The target is an AMP-dependent synthetase and ligase: MKPIEIHREQPAQHEAMIQLYLDPTLDWFRGHFPVQPLLPGVAQIDWVMHYAQTLLAPGWSFSSIEMVKFQFPLQPGNTLLLKINWDEKKHLLTFRYDLDTHNGSEGQTASQGKIKLCR

The starting binder is a nanobody, numbered sequentially along its chain: QWQLVESGGGLVQAGGSLRLSCTASGFTFSYLILGWYRQTAGNEREWVAWIFRGGGTSYADSVKGRFTISRDNAKNTVYLQMNSLKPEDTAVYYCAAYDLGKVDEELQLYWGQGTPVTVSS

In silico complex, binder last:
């Protein structure tokens, strides 16, 4: 289950930036929660792993979550900027989701974390 | 109140197979990253495998090609199929989960009670 990818960049071998649209029909919103749909944290981790394994760390696998913070709720119709950095020497992915907020606000950090990979 | 309950452990001859099960309750199962650890007496728990909701898996080198993790989301159950068992696979096997539906607490790894597996030569 993937969001709509608007744009991707890979400014360096170890860095990726992906712009994502949270289509209101995304299955992750079903049942979470009927009155106020919110994107679950596990979907955010799934997408980080997908992009990291495709773009940054092919052949590496999920080992542990070192840290994660879910700081701002993500709703249908939101647009996100996902930034991922791969440190192969430390076996460490770092990621941050920023959402675009209008009306003069800078982008709000929605979540961030650190994931250990293994090969 | 949450539970992770393992079953399927037992005694098996080297070269044999076992299938472990772990049923989760008190969680929203789709928010779990599920896995298995194992522990021998006097040692730290050793990671064995993880599975994501979408079917992505990872395995420790010592079990690759012999063990397969799977999940049944409709039954709230994760499985570990263990083939070509060796005496060094003898351990207590623990179901483990990250619950990524909780956003206001420090992330932690949840554990089952464990199921013992003995592989005889």
């Amino acid at each position: 289950m993937k969001p709509i990818e608007i744009h991707r960049e890979q400014p360096a071998q170890h860095e990726a930036m992906i712009q994502l649209y949270l289509d209101p029909t995304l299955d992750w919103f079903r049942g979470h929660f009927p009155v106020q749909p919110l994107l679950p944290g596990v979907a955010q981790i799934d997408w980080v792993m997908h992009y990291a394994q495709t773009l940054l760390a092919p052949g590496w696998s999920f080992s542990s979550i070192e840290m994660v913070k879910f700081q701002f709720p993500l709703q249908p119709g939101n647009t996100l900027l996902l930034k991922i950095n791969w440190d192969e020497k430390k076996h460490l992915l770092t990621f941050r989701y920023d959402l675009d907020t209008h009306n003069g606000s800078e982008g709000q950090t929605a979540s961030q974390g650190k994931i250990k990979l293994c090969r | 109140q949450w539970q992770l309950v393992e079953s399927g452990g037992g005694l098996v001859q080297a070269g044999g197979s076992l299938r472990l099960s772990c049923t989760a309750s008190g969680f929203t199962f789709s928010y779990l990253i599920l896995g298995w650890y194992r522990q021998t007496a006097g040692n730290e728990r050793e990671w064995v495998a993880w599975i994501f909701r979408g079917g992505g898996t990872s395995y420790a080198d010592s079990v690759k090609g012999r063990f397969t993790i799977s999940r049944d989301n409709a039954k709230n159950t994760v499985y570990l199929q263990m083939n070509s068992l060796k005496p060094e696979d003898t351990a207590v096997y623990y179901c483990a989960a990250y619950d990524l539906g909780k956003v206001d607490e420090e992330l932690q790894l949840y554990w089952g009670q464990g199921t013992p597996v003995t592989v005889s030569s």

Every structure and outcome here is a computed prediction, and none comes from measurement.

The starting nanobody is our first template, the best design so far against which a mutant is judged. Its CDR1 residue Y31 hydrogen-bonds to target H32 and rests against both H32 and P40. Could Y31R weaken the interaction with the target?

Result: Yes, it likely weakens it greatly, and the template stays. The mutant has no reliable modelled position on the target. A flexible, charged arginine is probably a poor substitute for a ring lying against histidine and proline.

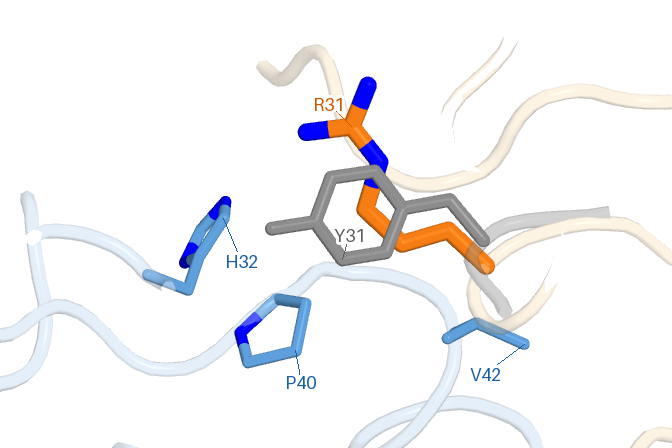
Y31R overlaid on the template's pose, with the old side chain in gray, the new one in orange, and target H32, P40 and V42 in blue. In every panel, a dashed line is a polar contact in that particular model; the description keeps to bonds found in a majority of the models.

In CDR3, L100 makes a backbone hydrogen bond with target G41 and touches G41, V42, I45, I65 and F70. Would the nanobody bind better or worse after L100A?

Result: Much worse, by prediction, so leucine stays. No dependable complex emerges. In this template, the loop may need leucine's bulk to settle against that hydrophobic patch.

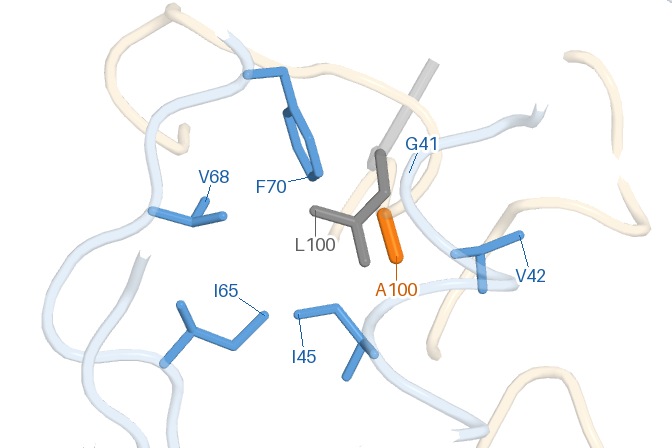
L100A overlaid on the template's pose, near target V42, I45, I65 and F70.

Binder R53, in CDR2, lies against target W28. Binder Y98, in CDR3, contacts target F62, S64 and I65 and hydrogen-bonds to the I65 backbone. How does a mutant with R53E and Y98F fare against the template?

Result: It is predicted to fare far worse, and neither change is kept. Its placement is uncertain. Removing the tyrosine hydroxyl could cost the bond to target I65, and reversing the charge at binder position 53 could also hurt, but the two effects cannot be separated.

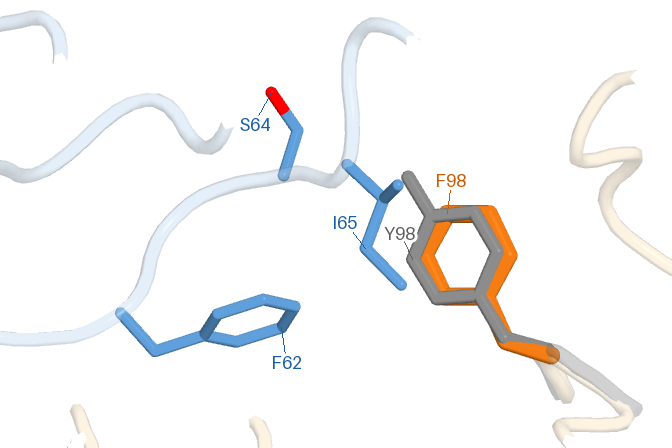
Y98F overlaid on the template's pose, with target F62, S64 and I65.

Y98E and L100H together alter the binder's ring on target F62, S64 and I65 and its leucine beside target V42, I45 and F70. Is the pair harmful or helpful to the complex?

Result: Very harmful, in the prediction, and the template stands. No trustworthy binding arrangement is found. Burying charged or polar groups against a largely oily surface is costly, which may explain the loss, though either change could dominate.

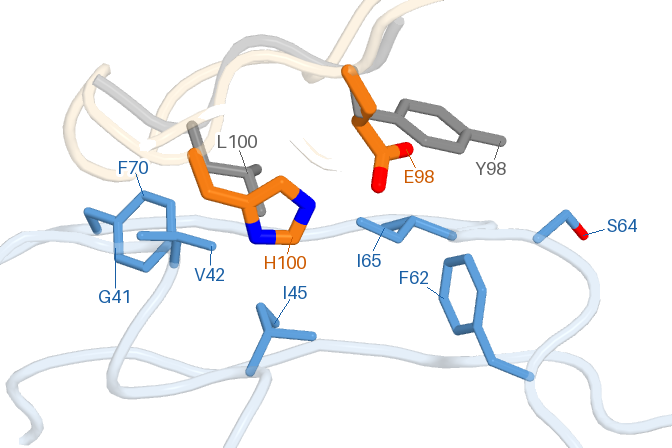
Y98E and L100H overlaid on the template's pose, near target V42, I45, F62, I65 and F70.

W50, in CDR2, covers target F62 and S63 and hydrogen-bonds to the S63 backbone. What is the verdict on W50H?

Result: Unfavourable; predicted binding drops sharply, so tryptophan remains. The mutant cannot be placed with confidence. Histidine can also donate a hydrogen bond, but its smaller ring probably cannot both reach that backbone and cover target F62.

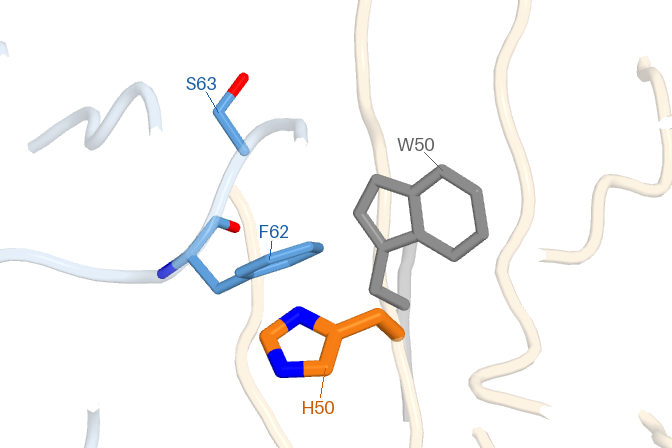
W50H beside target F62 and S63.

CDR3 residue L107 touches target I65 and V68. Relative to the template, is L107V a tighter or a looser binder?

Result: Much tighter, as modelled, and it becomes the template. V107 contacts target V68 and F70 and forms a backbone hydrogen bond with V68. Binder D104 gains a backbone bond with target F70, while binder L100 loses contact with target I65. Valine favours an extended backbone, so it may help CDR3 pair with this target strand as in a beta sheet.

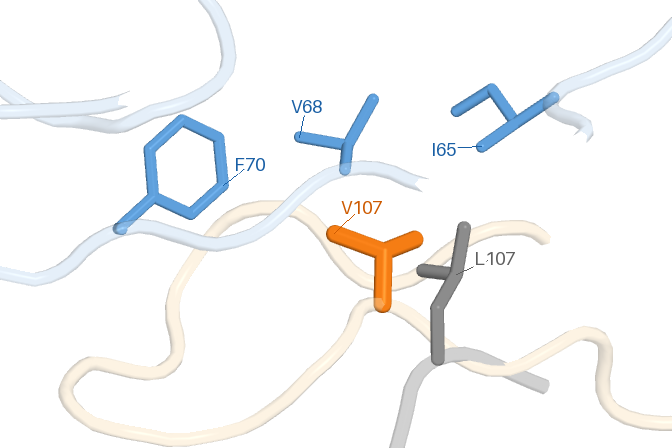
L107V with target I65, V68 and F70.

Back in CDR2, R53 leans on target W28. Could R53K weaken the interaction?

Result: Unlikely; predicted binding stays similar, and the template is unchanged. K53 still meets target W28. Binder E106 picks up target M67, and binder F52 loses target M49. Arginine's particular head group seems unnecessary here.

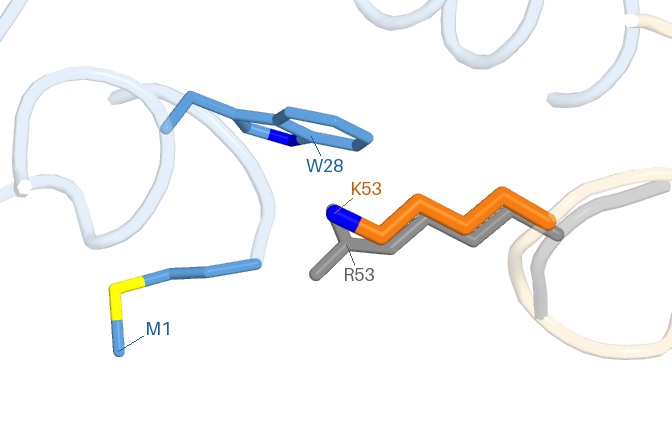
R53K near target M1 and W28.

With V107 in place, binder L100 makes backbone bonds with target G41 and V42 and touches both, along with I45 and F70. Would this template bind better or worse after L100A?

Result: Better, by prediction, and A100 is carried forward. Alanine keeps the backbone bonds and still touches target V42 and F70. Binder I33 gains target I45, while binder F52 loses target M49.

The same change was very damaging in the starting design. Perhaps, once V107 helps secure CDR3 along the target strand, position 100 matters mainly for its backbone, and a small side chain fits more easily.

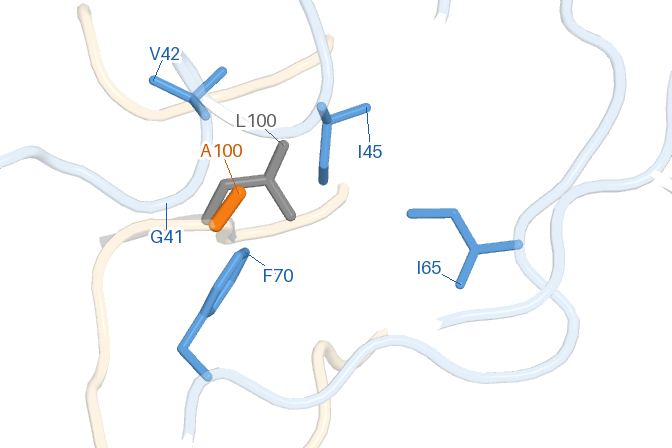
L100A among target G41, V42, I45, I65 and F70.

Binder Y31 now hydrogen-bonds to target H32 and also touches P40 and V42. Binder V107 pairs with the target V68 backbone and contacts I65, V68 and F70. How does a mutant with Y31N and V107Q fare?

Result: It is expected to fare far worse, and both changes are dropped. The predicted complex is too uncertain to read. Polar amides replace an aromatic ring and a branched hydrophobic group, so either site, or both, may lose useful packing.

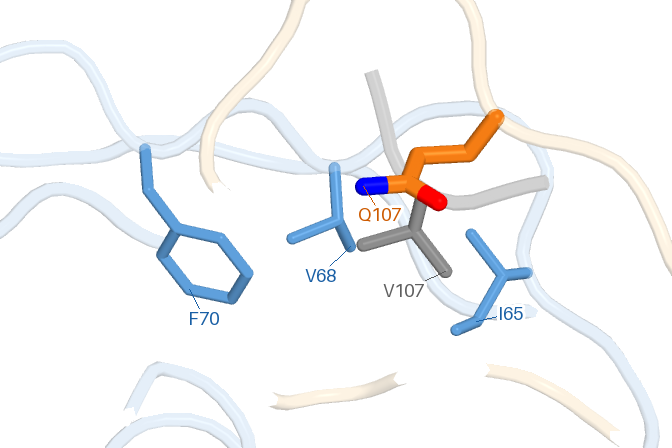
V107Q overlaid on the template's pose, with target I65, V68 and F70.

Binder R53 contacts target W28, and CDR3 residue E106 contacts target K69. Is combining R53A with E106P harmful or helpful?

Result: Strongly harmful, as computed, so the template holds. A53 touches target W28 and V42, but P106 only grazes target V68 and K69. Binder G54 gains a backbone bond to target D46, binder F52 gains target M49, and binder I33 loses target F62. Proline is a plausible culprit, since it lacks a backbone NH and disturbs strand pairing, but it is not tested alone.

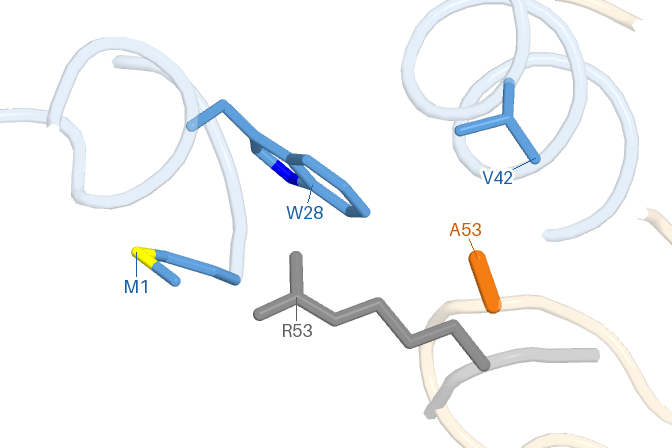
R53A near target M1, W28 and V42.

E105, in CDR3, makes only glancing contact with target V68, K69 and F70. What is the verdict on E105Y?

Result: Neutral; predicted binding is flat, and glutamate stays. Y105 forms a backbone hydrogen bond with target F70, which needs no particular side chain. The ring appears to add little.

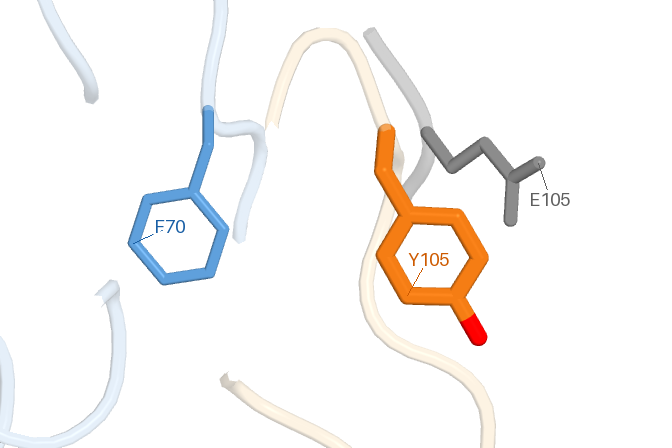
E105Y beside target F70.

Binder D104 meets target F70 through a hydrogen bond between their backbones. Relative to the template, is D104G tighter or looser?

Result: Tighter, in the prediction, and G104 joins the template. The backbone bond survives, and binder V103 gains contact with target F72. Glycine may let the loop turn more comfortably, or it may help by removing a charge with no evident partner.

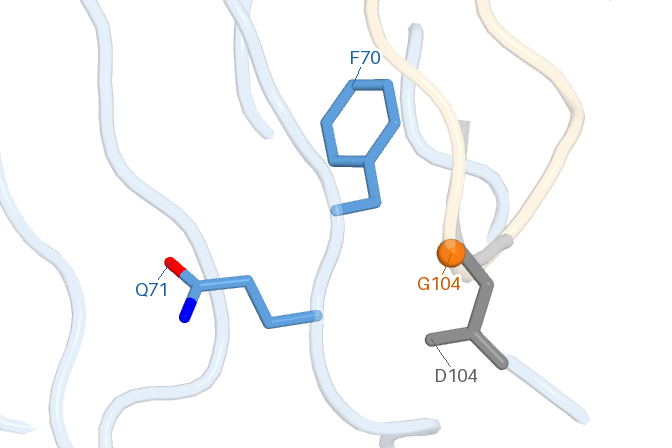
D104G with target F70 and Q71.

Next door in CDR3, V103 sits against target loop residues F72 and P73. Could V103I weaken the interaction?

Result: Unlikely; it is expected to stay similar, and valine is retained. I103 touches target P73 but no longer F72. This spot seems to accept either branched hydrophobic residue, with no reward for the extra carbon.

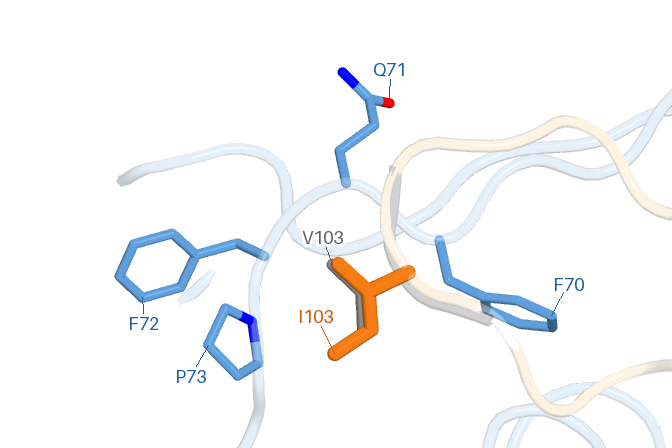
V103I near target F70, Q71, F72 and P73.

Binder Y31 rests on target H32 and P40 and hydrogen-bonds to H32. Would the nanobody bind better or worse after Y31F?

Result: Neither; predicted binding is similar, and tyrosine stays. F31 keeps contact with target P40 but loses H32, including the hydrogen bond. Set beside Y31R, this suggests that the ring matters more than its hydroxyl.

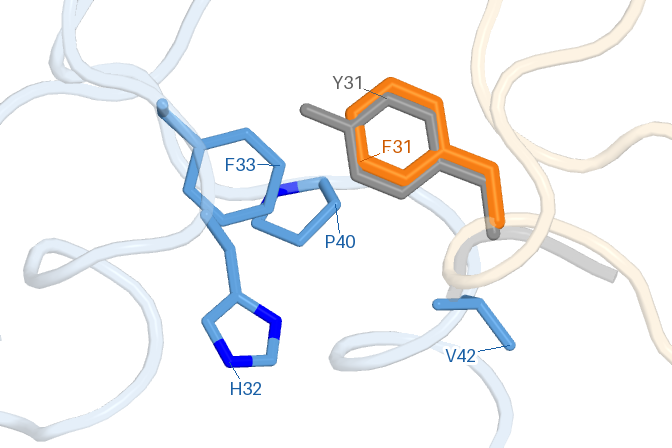
Y31F with target H32, F33, P40 and V42.

Binder A100 makes backbone bonds with target G41 and V42 and touches V42 and F70, while binder G104 bonds to the target F70 backbone. How does a mutant with A100Y and G104P fare?

Result: It fares far worse in the prediction and is set aside. No convincing bound structure emerges. Tyrosine may crowd the target helix, and proline may deny CDR3 the shape it needs, but their shares of the loss are unknown.

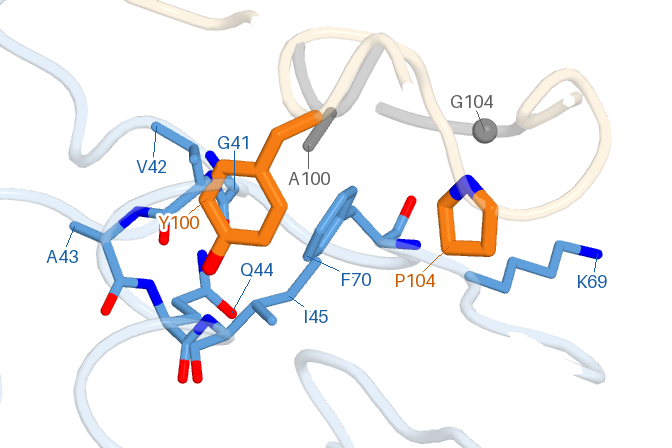
A100Y and G104P overlaid on the template's pose, near target G41, V42, I45, K69 and F70.

In CDR2, F52 contacts target I45, D46 and F62, and R53 contacts target W28. Is combining F52L with R53G harmful or helpful?

Result: Helpful, as modelled, and both changes are kept. L52 sits against target M49 and F62, G53 hardly meets the target, and the backbone of binder G54 gains a hydrogen bond to target D46. That bond also appeared in the mutant containing R53A, so a small residue at 53 may let the loop approach. Leucine may also fit better, and neither change can take sole credit.

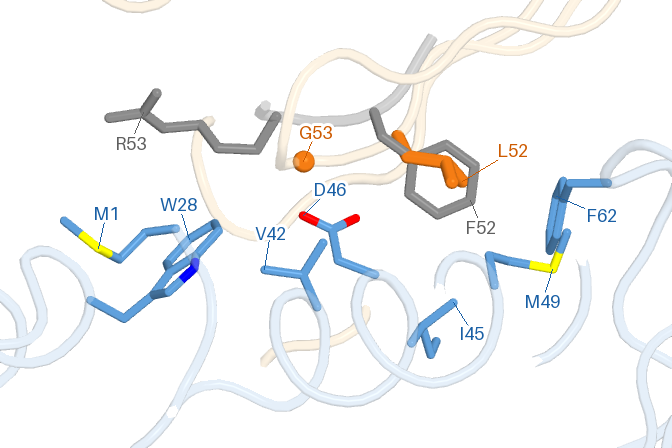
F52L and R53G near target W28, V42, I45, D46, M49 and F62.

The best design of the series carries F52L, R53G, L100A, D104G and L107V, and is predicted to bind far better than the start, with a confidently modelled interface.

Its sequence is: QWQLVESGGGLVQAGGSLRLSCTASGFTFSYLILGWYRQTAGNEREWVAWILGGGGTSYADSVKGRFTISRDNAKNTVYLQMNSLKPEDTAVYYCAAYDAGKVGEEVQLYWGQGTPVTVSS

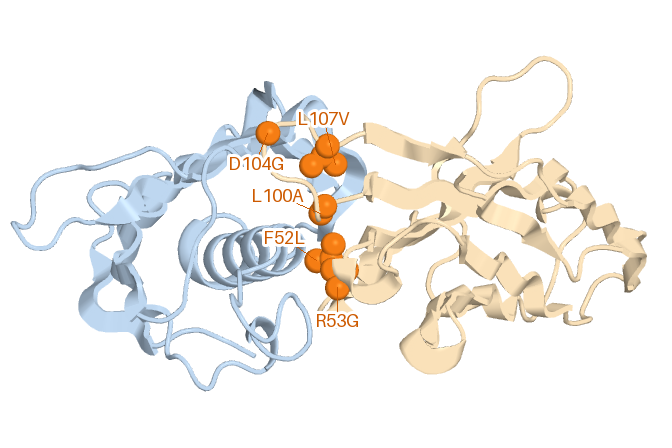
The whole final complex, with the target in pale blue, the binder in pale orange and the side chains that differ from the start as orange spheres.

What does this target want from a binder? The predictions favour hydrophobic cover around target F62, supplied by binder I33, W50, L52 and Y98. W50 and Y98 also hydrogen-bond to the target backbone, as does binder S58, while framework residue W47 touches target C118. Tryptophan is strongly preferred to histidine at binder position 50, and position 31 does well with either tyrosine or phenylalanine against target P40.

They also favour compact residues where the backbones meet. In CDR3, that means valine at 107 beside target V68, glycine at 104 beside target F70 and, with V107 in place, alanine at 100 beside target G41 and V42. In CDR2, leucine at 52 and glycine at 53 are favoured as a pair. Binder positions 103 and 105 tolerate the changes tried.

The predictions argue against arginine at binder position 31, and against trimming L100 while 107 is still leucine. Proline at 104 or 106, a bulky ring at 100, and charged or polar replacements at 98 and 107 also look risky, although those warnings rest on paired changes.